Researcher: The target is a DUF956 family protein from Atopobiaceae: MIAPRTSRALNAQTELTTRGNLLQGPLPRPGTWELGETGIDFVPEDPARGRTQVRWEDVDEVRCDIVREHVRSLTVETVTGERAVMIAADSLGVLRTIAAHVGRDRLVDVNAAG

The starting design is an antibody Fv: VH: QVQLQESGPGLVKPSETLSLTCTVSGFFDYLYSWHWVRQAPGKGLEWLGVIFFSGVTHYNTPFTSRLTISVDTSKNQFSLKLSSVTAADTAVYYCARYYSDAFDHWGQGTLVTVSS VL: EIVLTQSPDFQSVTPKEKVTITCRASQSVSNYLHWYQQKPDQSPKLLIKHASTLESGIPSRFSGSGSGTDFTLTINSLEAEDAATYYCQQSYSGPLTFGQGTKLEIK

A model of the two together, with the target as the first chain:
Amino acid sequence: MIAPRTSRALNAQTELTTRGNLLQGPLPRPGTWELGETGIDFVPEDPARGRTQVRWEDVDEVRCDIVREHVRSLTVETVTGERAVMIAADSLGVLRTIAAHVGRDRLVDVNAAG
Amino acid sequence: QVQLQESGPGLVKPSETLSLTCTVSGFFDYLYSWHWVRQAPGKGLEWLGVIFFSGVTHYNTPFTSRLTISVDTSKNQFSLKLSSVTAADTAVYYCARYYSDAFDHWGQGTLVTVSS
Amino acid sequence: EIVLTQSPDFQSVTPKEKVTITCRASQSVSNYLHWYQQKPDQSPKLLIKHASTLESGIPSRFSGSGSGTDFTLTINSLEAEDAATYYCQQSYSGPLTFGQGTKLEIK
Repeated sequence: MIAPRTSRALNAQTELTTRGNLLQGPLPRPGTWELGETGIDFVPEDPARGRTQVRWEDVDEVRCDIVREHVRSLTVETVTGERAVMIAADSLGVLRTIAAHVGRDRLVDVNAAG
Repeated sequence: QVQLQESGPGLVKPSETLSLTCTVSGFFDYLYSWHWVRQAPGKGLEWLGVIFFSGVTHYNTPFTSRLTISVDTSKNQFSLKLSSVTAADTAVYYCARYYSDAFDHWGQGTLVTVSS
Repeated sequence: EIVLTQSPDFQSVTPKEKVTITCRASQSVSNYLHWYQQKPDQSPKLLIKHASTLESGIPSRFSGSGSGTDFTLTINSLEAEDAATYYCQQSYSGPLTFGQGTKLEIK
């Protein structure tokens, strides 16, 4: 799990903004996902809790939980093994934006084998 | 002005499946998560599990093998199924909305009795 | 799993007196500790979030304090309608857990 570390924005240029949750197990953190030139930036609704940020260069794998063309969640795993579980209102937009930055080879549909 | 209402059978036989539905009036979206909490008669509150608008779930450890929570976003409903029930599952079952770290809205609760 | 232990389990109280209920966590929950009131045959009602933030519509006689492992709910001038069971709940880590409850009765 990626710990919240800062109040500063990650991206100077935001490409996608959508509401959603960062999940910490059963604990949802409501807020806004901002994806841009540098990476994924979760802005919690309560700014005192700190932002959770993943730079594109640190992304190792993205596990996509897709059911009937609906993306239920995306799990972003970093090169150090830390994870961020994303739920987003514009889940397809988030998926496309991630794919454009990290390449489709890093995306795994967790339900494709079943 | 969100309101939650539990519905389902109040009597369930041992070894069968307890099934409840929570209907949500008002705003039903990604800001919130939707939980089931129960309370055995004269006892405290026990968290059962959560479902998100997206369909992602998490269950409290004792229930992982018996509990299924599901959501139907077109009806603003989420549901609980608890299989293989015993008398220990007799309780008032609450659905609740979770927002900003706490349960800010609760249904009125429904008593489910497990008895032959 | 974080265990929350409330004290006392029961208290008979006189109207207009100050009432103090405590909640102790088995490990730090920072300020992710919340208080609920449950009157007989009713659902729980959120009183206080994040240890000390009073929810909208809750009378100002209710207050909360603490951080880490030790938390207090205070009713500064008890009213008859405050007879209820009070629960603390933590949201620091899953699973979400509640204290065992503190029942207040009017003398």

How does it sit?

Modeller: All structures and binding effects here are predictions, not experimental findings. Numbering is sequential along each chain, and residues without a VH or VL label are the target's.

VH Phe52, in CDR-H2, rests against Leu23, Pro28 and Ile87, while VH Ser54 and VH His58 hydrogen-bond to the backbones of Arg72 and Gly25, respectively. In CDR-H3, VH Tyr99 hydrogen-bonds to Glu45, and VH Asp101 forms a salt bridge with Arg49.

Researcher: Should I expect isoleucine in place of VH Gly55 to leave binding intact, or change it?

Modeller: Change it, much for the worse, by prediction. This CDR-H2 glycine only grazes Arg72, and the variant has no reliable pose. The loop may need glycine's small size or backbone freedom.

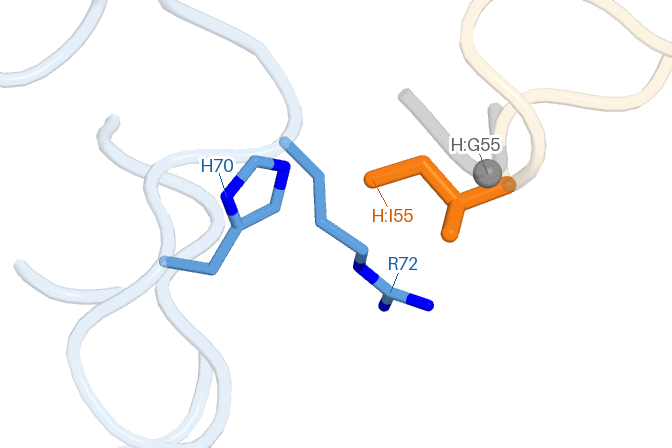
Isoleucine in place of VH Gly55, with the old residue gray, the new orange, and target His70 and Arg72 blue. In every panel, a dashed line is a polar contact in that particular model; some don't hold up in repeat predictions, and the text doesn't count them.

Researcher: If the starting design acquires alanine in place of VH Ser54, which way does binding move?

Modeller: Sharply downward, in the model. Alanine lacks the hydroxyl that bonds to Arg72's backbone, which may be why no dependable pose emerges.

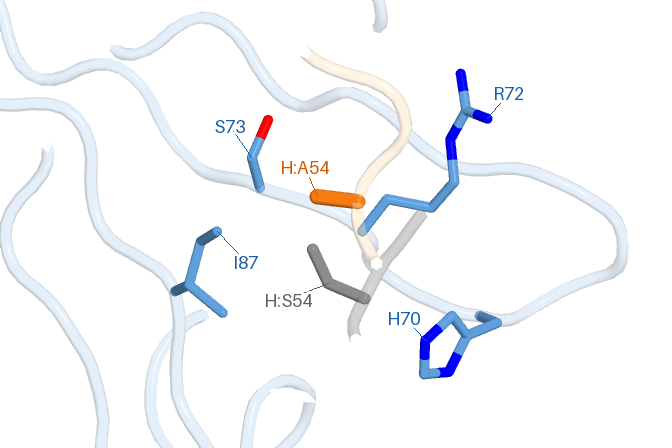
Alanine in place of VH Ser54, with target His70, Arg72, Ser73 and Ile87.

Researcher: With methionine in place of VH Phe52, is binding tighter or looser?

Modeller: Neither; predicted affinity is about the same. Flexible, hydrophobic methionine covers Leu23, Pro28 and Ile87 as the ring does. Phenylalanine stays.

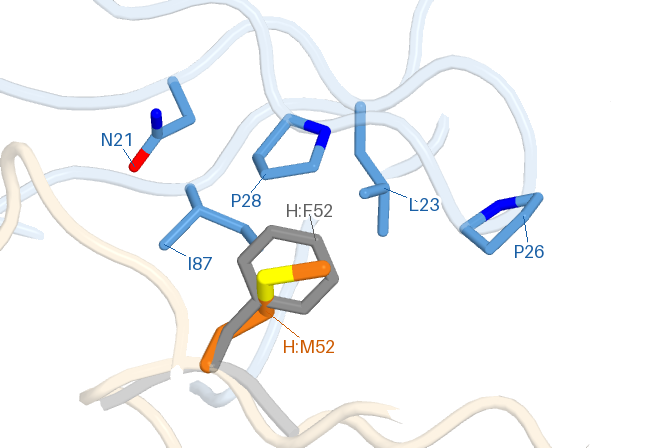
Methionine in place of VH Phe52, with target Leu23, Pro28 and Ile87.

Researcher: Should phenylalanine in place of VH Tyr99, plus glutamate in place of VL Gly94, change binding?

Modeller: Yes, it is predicted to be far worse, with an uncertain pose. Phenylalanine cannot hydrogen-bond to Glu45, and glutamate adds charge where the CDR-L3 glycine brushes nonpolar Pro26 and Leu27. Either could be responsible.

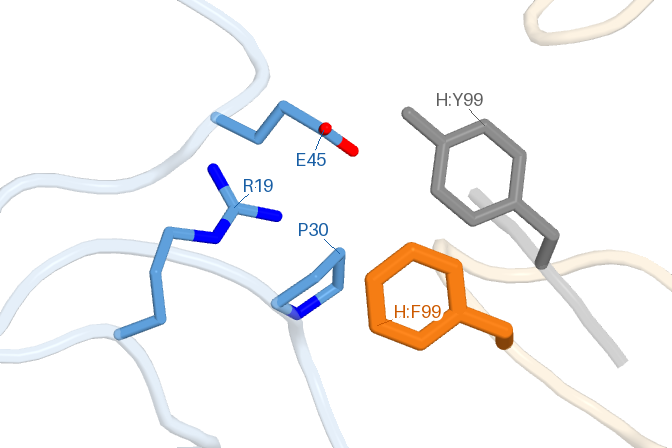
Phenylalanine in place of VH Tyr99, with target Arg19, Pro30 and Glu45.

Researcher: Where would binding move with glycine in place of VH Tyr30?

Modeller: Downward, by prediction. This CDR-H1 tyrosine lies against Ile87, Ala88 and Ala89. Glycine trades that packing for a backbone hydrogen bond to Asn21, apparently too little compensation.

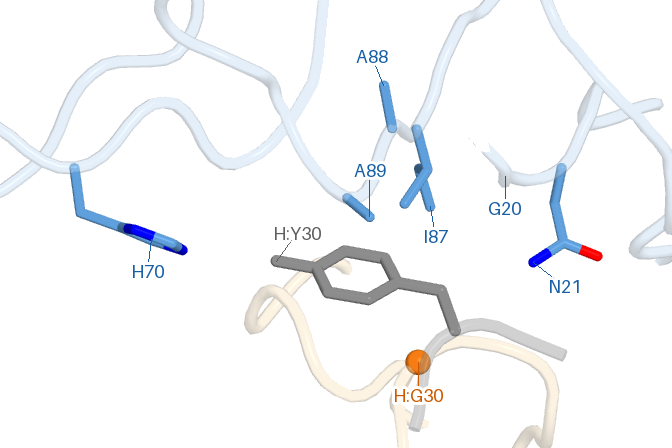
Glycine in place of VH Tyr30, with target Asn21, Ile87, Ala88 and Ala89.

Researcher: Is a variant with histidine in place of VH Asp101 and phenylalanine in place of VL Tyr32 tighter or looser?

Modeller: Much looser in the model, which cannot place it confidently. Both original residues hold Arg49, by a salt bridge and a hydrogen bond from CDR-L1. Removing the charge and hydroxyl together probably leaves that arginine poorly partnered.

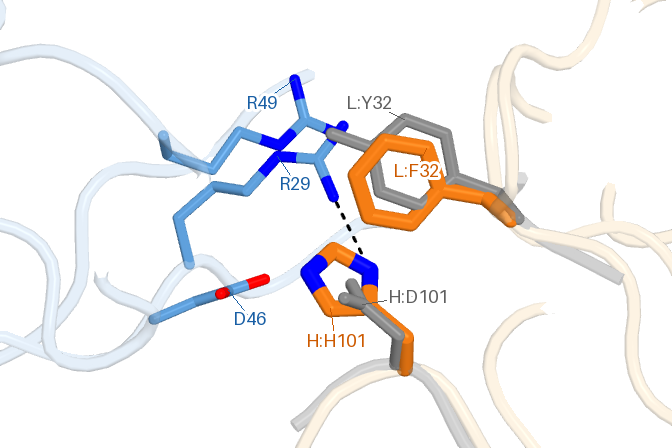
Histidine in place of VH Asp101 and phenylalanine in place of VL Tyr32, with target Arg29, Asp46 and Arg49.

Researcher: Do serine in place of VH His58 and tryptophan in place of VH Asp101 leave binding intact?

Modeller: No, predicted binding falls steeply, without a trustworthy pose. Serine may be too short to reach Gly25, and tryptophan puts neutral bulk where a charge pairs with Arg49. This round cannot separate their effects.

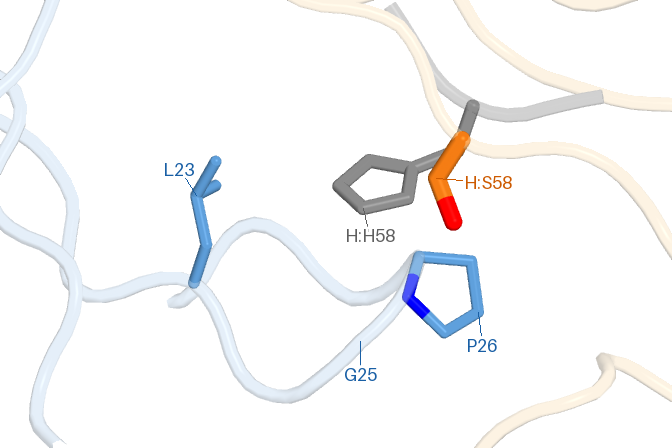
Serine in place of VH His58, with target Leu23, Gly25 and Pro26.

Researcher: Suppose the design acquires isoleucine in place of VH Tyr30 and phenylalanine in place of VH Tyr98. Which way does binding go?

Modeller: Strongly upward, by prediction, making this the best design so far. Isoleucine keeps Ile87 and Ala89 but not Ala88, and the CDR-H3 ring still meets Pro28. VH Leu31 gains contact with Gly20, and the backbones of VL Ser91 and VL Tyr92 gain hydrogen bonds to Arg29. Less polar side chains may seat better on these nonpolar patches, though neither replacement can be credited alone. Both carry forward.

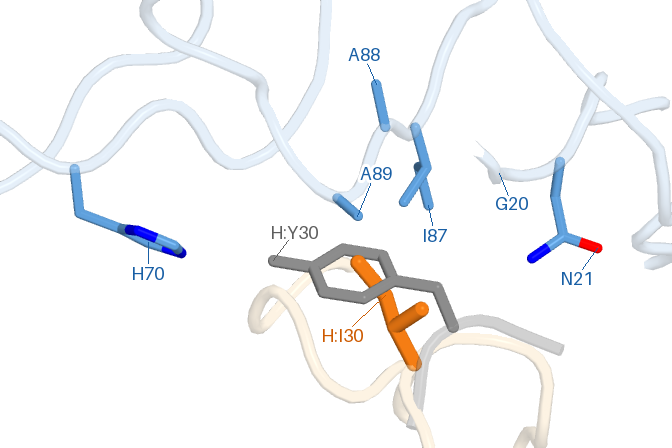
Isoleucine in place of VH Tyr30, with target Gly20, Ile87, Ala88 and Ala89.

Researcher: Relative to that design, does isoleucine in place of both VH Phe52 and VH Phe98 bind tighter or looser?

Modeller: Far looser, as computed. VH Ile52 keeps Leu23 and Pro28 but loses Ile87, as do VH Ile30 and VH Val56. VH Ile98 loses its hold on Pro28, although VH Ser33 picks up that contact. Isoleucine seems to lack the rings' reach.

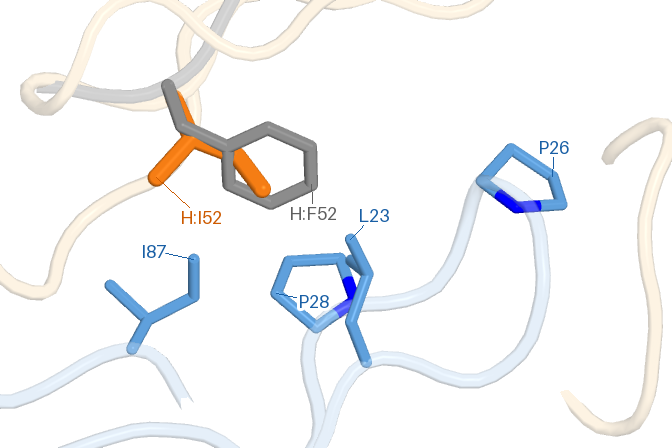
Isoleucine in place of VH Phe52, with target Leu23, Pro28 and Ile87.

Researcher: Should I expect tryptophan in place of VH Phe52 to change binding?

Modeller: Yes, the prediction is much worse. Tryptophan keeps phenylalanine's partners and adds Pro26, but VL Ser91 loses its bond to Arg29, and VH Asp101 comes near the similarly charged Asp46. The larger ring may shift the whole fit.

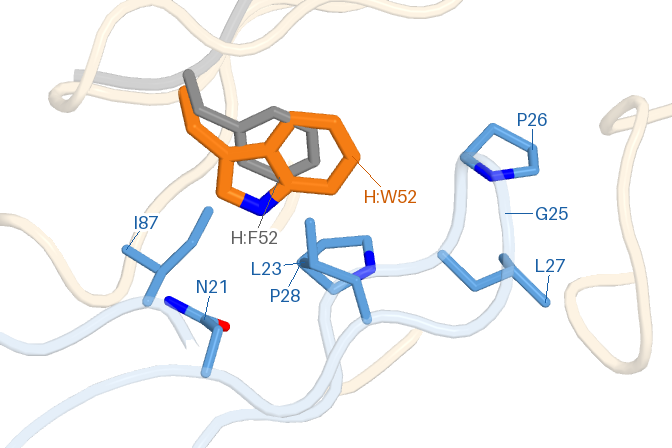
Tryptophan in place of VH Phe52, with target Leu23, Pro26, Pro28 and Ile87.

Researcher: Which way would tryptophan in place of VL Tyr32 and aspartate in place of VL Gly94 move binding?

Modeller: Far downward, in the model. Tryptophan still lies against Arg29 and Arg49 but drops the hydrogen bond to Arg49, while aspartate presses a charge against Pro26. The bonds from VH His58 to Gly25 and VL Tyr92 to Arg29 also disappear. Extra packing elsewhere apparently cannot offset these changes.

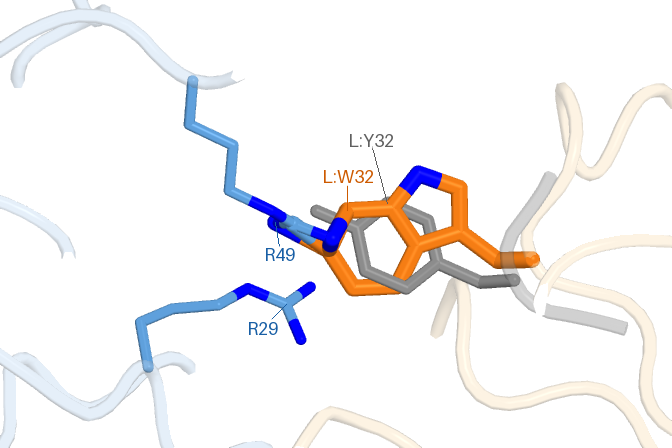
Tryptophan in place of VL Tyr32, with target Arg29 and Arg49.

Researcher: Is binding tighter or looser with tyrosine in place of VH Leu31 and proline in place of VH Phe52?

Modeller: Much looser, by prediction. Tyrosine keeps Arg19 and Gly20 but loses Pro30. Proline makes no lasting contact, VH Ser54 loses its bond to Arg72, and VH Val56 leaves Arg72 and Ile87, suggesting that CDR-H2 is displaced.

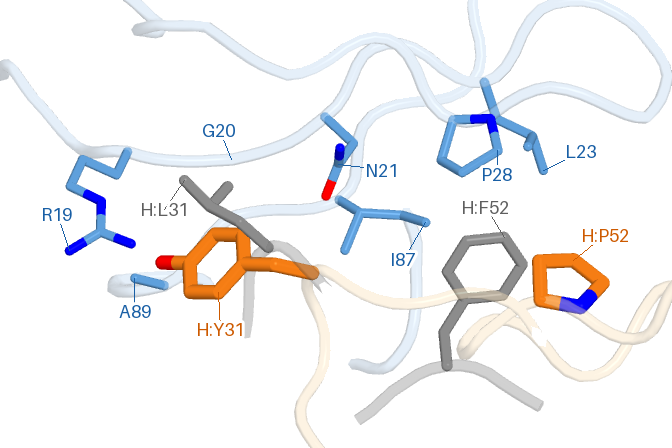
Tyrosine in place of VH Leu31 and proline in place of VH Phe52, with target Arg19, Gly20, Leu23, Pro28 and Ile87.

Researcher: Does alanine in place of VH His58 leave binding intact?

Modeller: No, modelled binding weakens. Alanine still touches Pro26 but loses the packing and hydrogen bond at Gly25, the likely cause. VL Tyr32 also slips off Arg29.

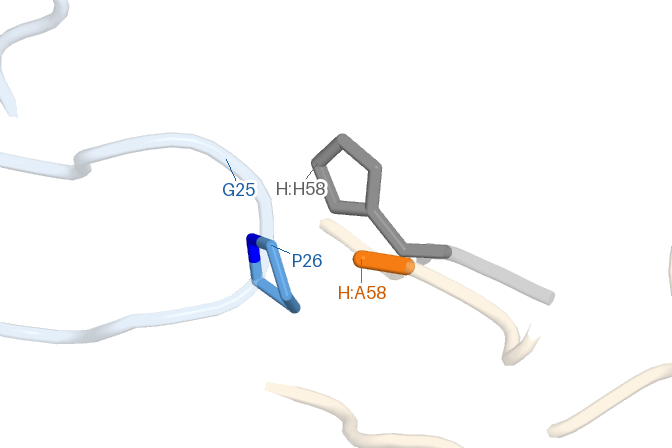
Alanine in place of VH His58, with target Gly25 and Pro26.

Researcher: If the best design so far acquires serine in place of VH Phe28, where does binding go?

Modeller: Upward, by prediction, and serine carries forward. Neither residue at this CDR-H1 position steadily touches the target, so the contacts do not explain the gain.

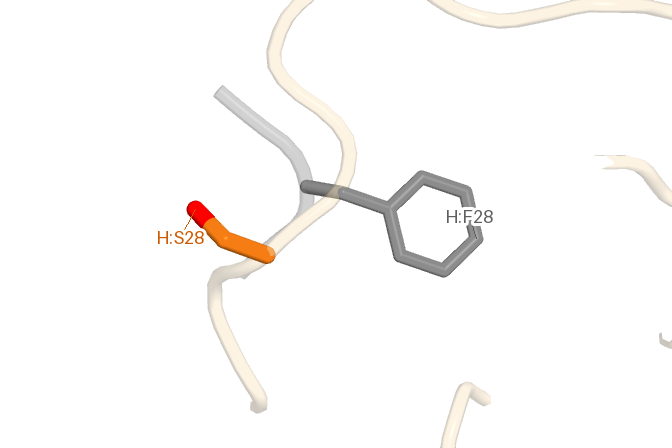
Serine in place of VH Phe28, with no target residue close enough to draw.

Researcher: Does threonine in place of VH Ser54 make that design tighter or looser?

Modeller: Neither; computed affinity roughly matches, and serine stays. Both hydrogen-bond to His70 through their own backbone and to Arg72's backbone through the side chain, while threonine adds packing against His70. Together with the alanine result, this suggests the hydroxyl matters.

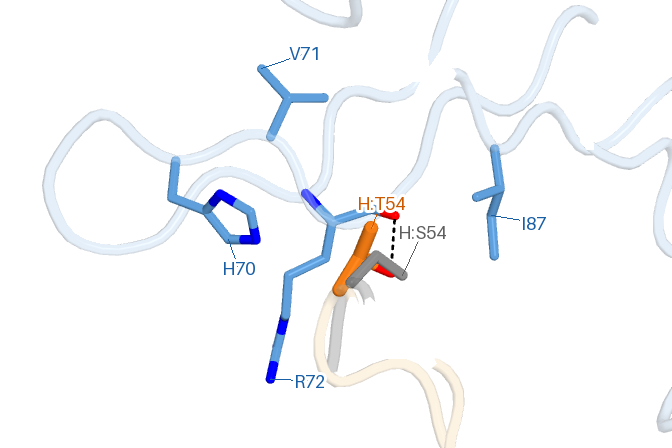
Threonine in place of VH Ser54, with target His70, Val71, Arg72 and Ile87.

Researcher: Should I expect leucine in place of VH Phe53 to change binding?

Modeller: Yes, for the better in the model, and leucine is kept. Neither side chain at this CDR-H2 position holds the target, but VH Leu31 gains a backbone hydrogen bond to Asn21, so the benefit may be indirect.

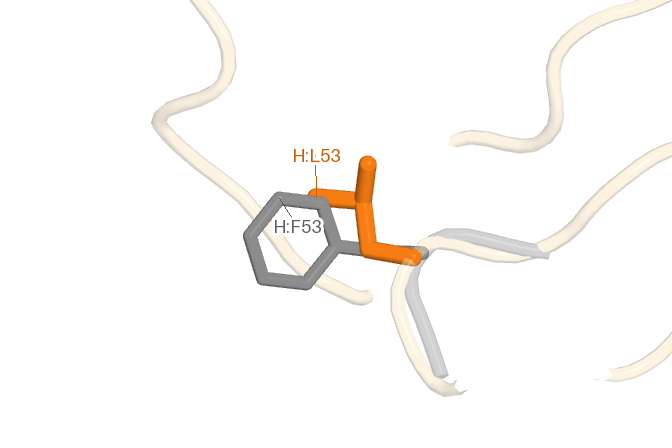
Leucine in place of VH Phe53, with no target residue close enough to draw.

Researcher: Which way would serine in place of VH His58 move binding on its own?

Modeller: Downward, by prediction, so histidine stays. Like alanine, serine keeps Pro26 and loses Gly25. Its hydroxyl presumably cannot reach that backbone.

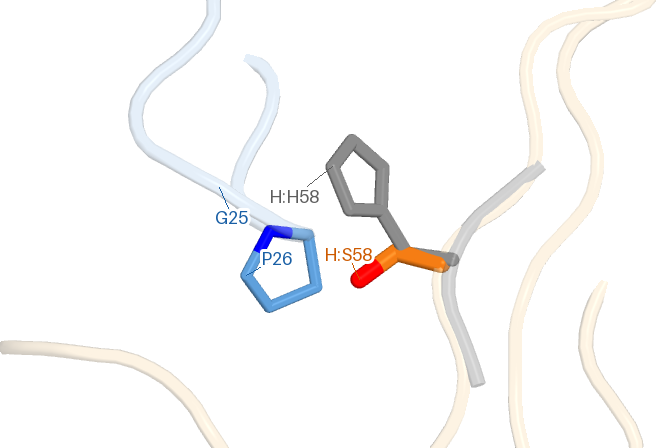
Serine in place of VH His58, with target Gly25 and Pro26.

Researcher: Which design ranks best overall?

Modeller: The one carrying VH Ser28, VH Ile30, VH Leu53 and VH Phe98: VH: QVQLQESGPGLVKPSETLSLTCTVSGFSDILYSWHWVRQAPGKGLEWLGVIFLSGVTHYNTPFTSRLTISVDTSKNQFSLKLSSVTAADTAVYYCARFYSDAFDHWGQGTLVTVSS VL: EIVLTQSPDFQSVTPKEKVTITCRASQSVSNYLHWYQQKPDQSPKLLIKHASTLESGIPSRFSGSGSGTDFTLTINSLEAEDAATYYCQQSYSGPLTFGQGTKLEIK

It is predicted to bind far better than the start, with a confident interface. Here VH Asp101 forms its salt bridge with Arg29, and VH Asp29 forms another with Arg19.

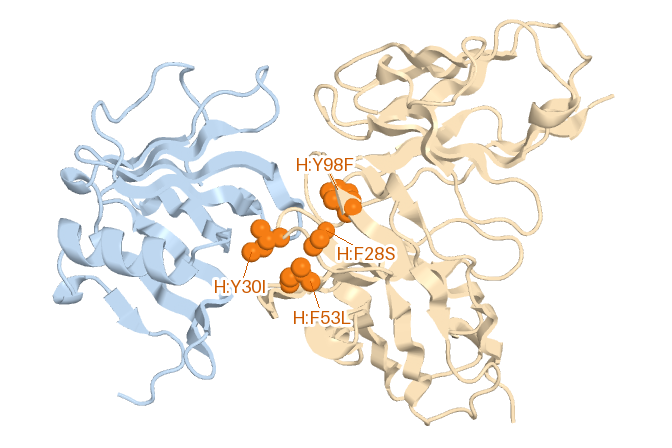
The final complex, with the target pale blue, the binder pale orange and side chains that differ from the start as orange spheres.

Researcher: What does this target want from a binder?

Modeller: The predictions favor a closely fitted hydrophobic center: phenylalanine or methionine at VH position 52, against Leu23, Pro28 and Ile87. They also favor VH Ile30 and VH Phe98, assessed as a pair, and serine and leucine over phenylalanine at VH positions 28 and 53.

Around that center, they favor polar anchors: a small hydroxyl-bearing side chain at VH position 54 and histidine at VH position 58, both reaching target backbone. VH Tyr99, VH Asp101 and VL Tyr32 appear to suit Glu45, Arg29 and Arg49, though that evidence comes from paired replacements.

They disfavor tryptophan at VH position 52, isoleucine at VH position 55, glycine at VH position 30 and short side chains at VH position 58. Isoleucine or proline at VH position 52 and acidic residues at VL position 94 are also suspect, but appear only alongside other changes.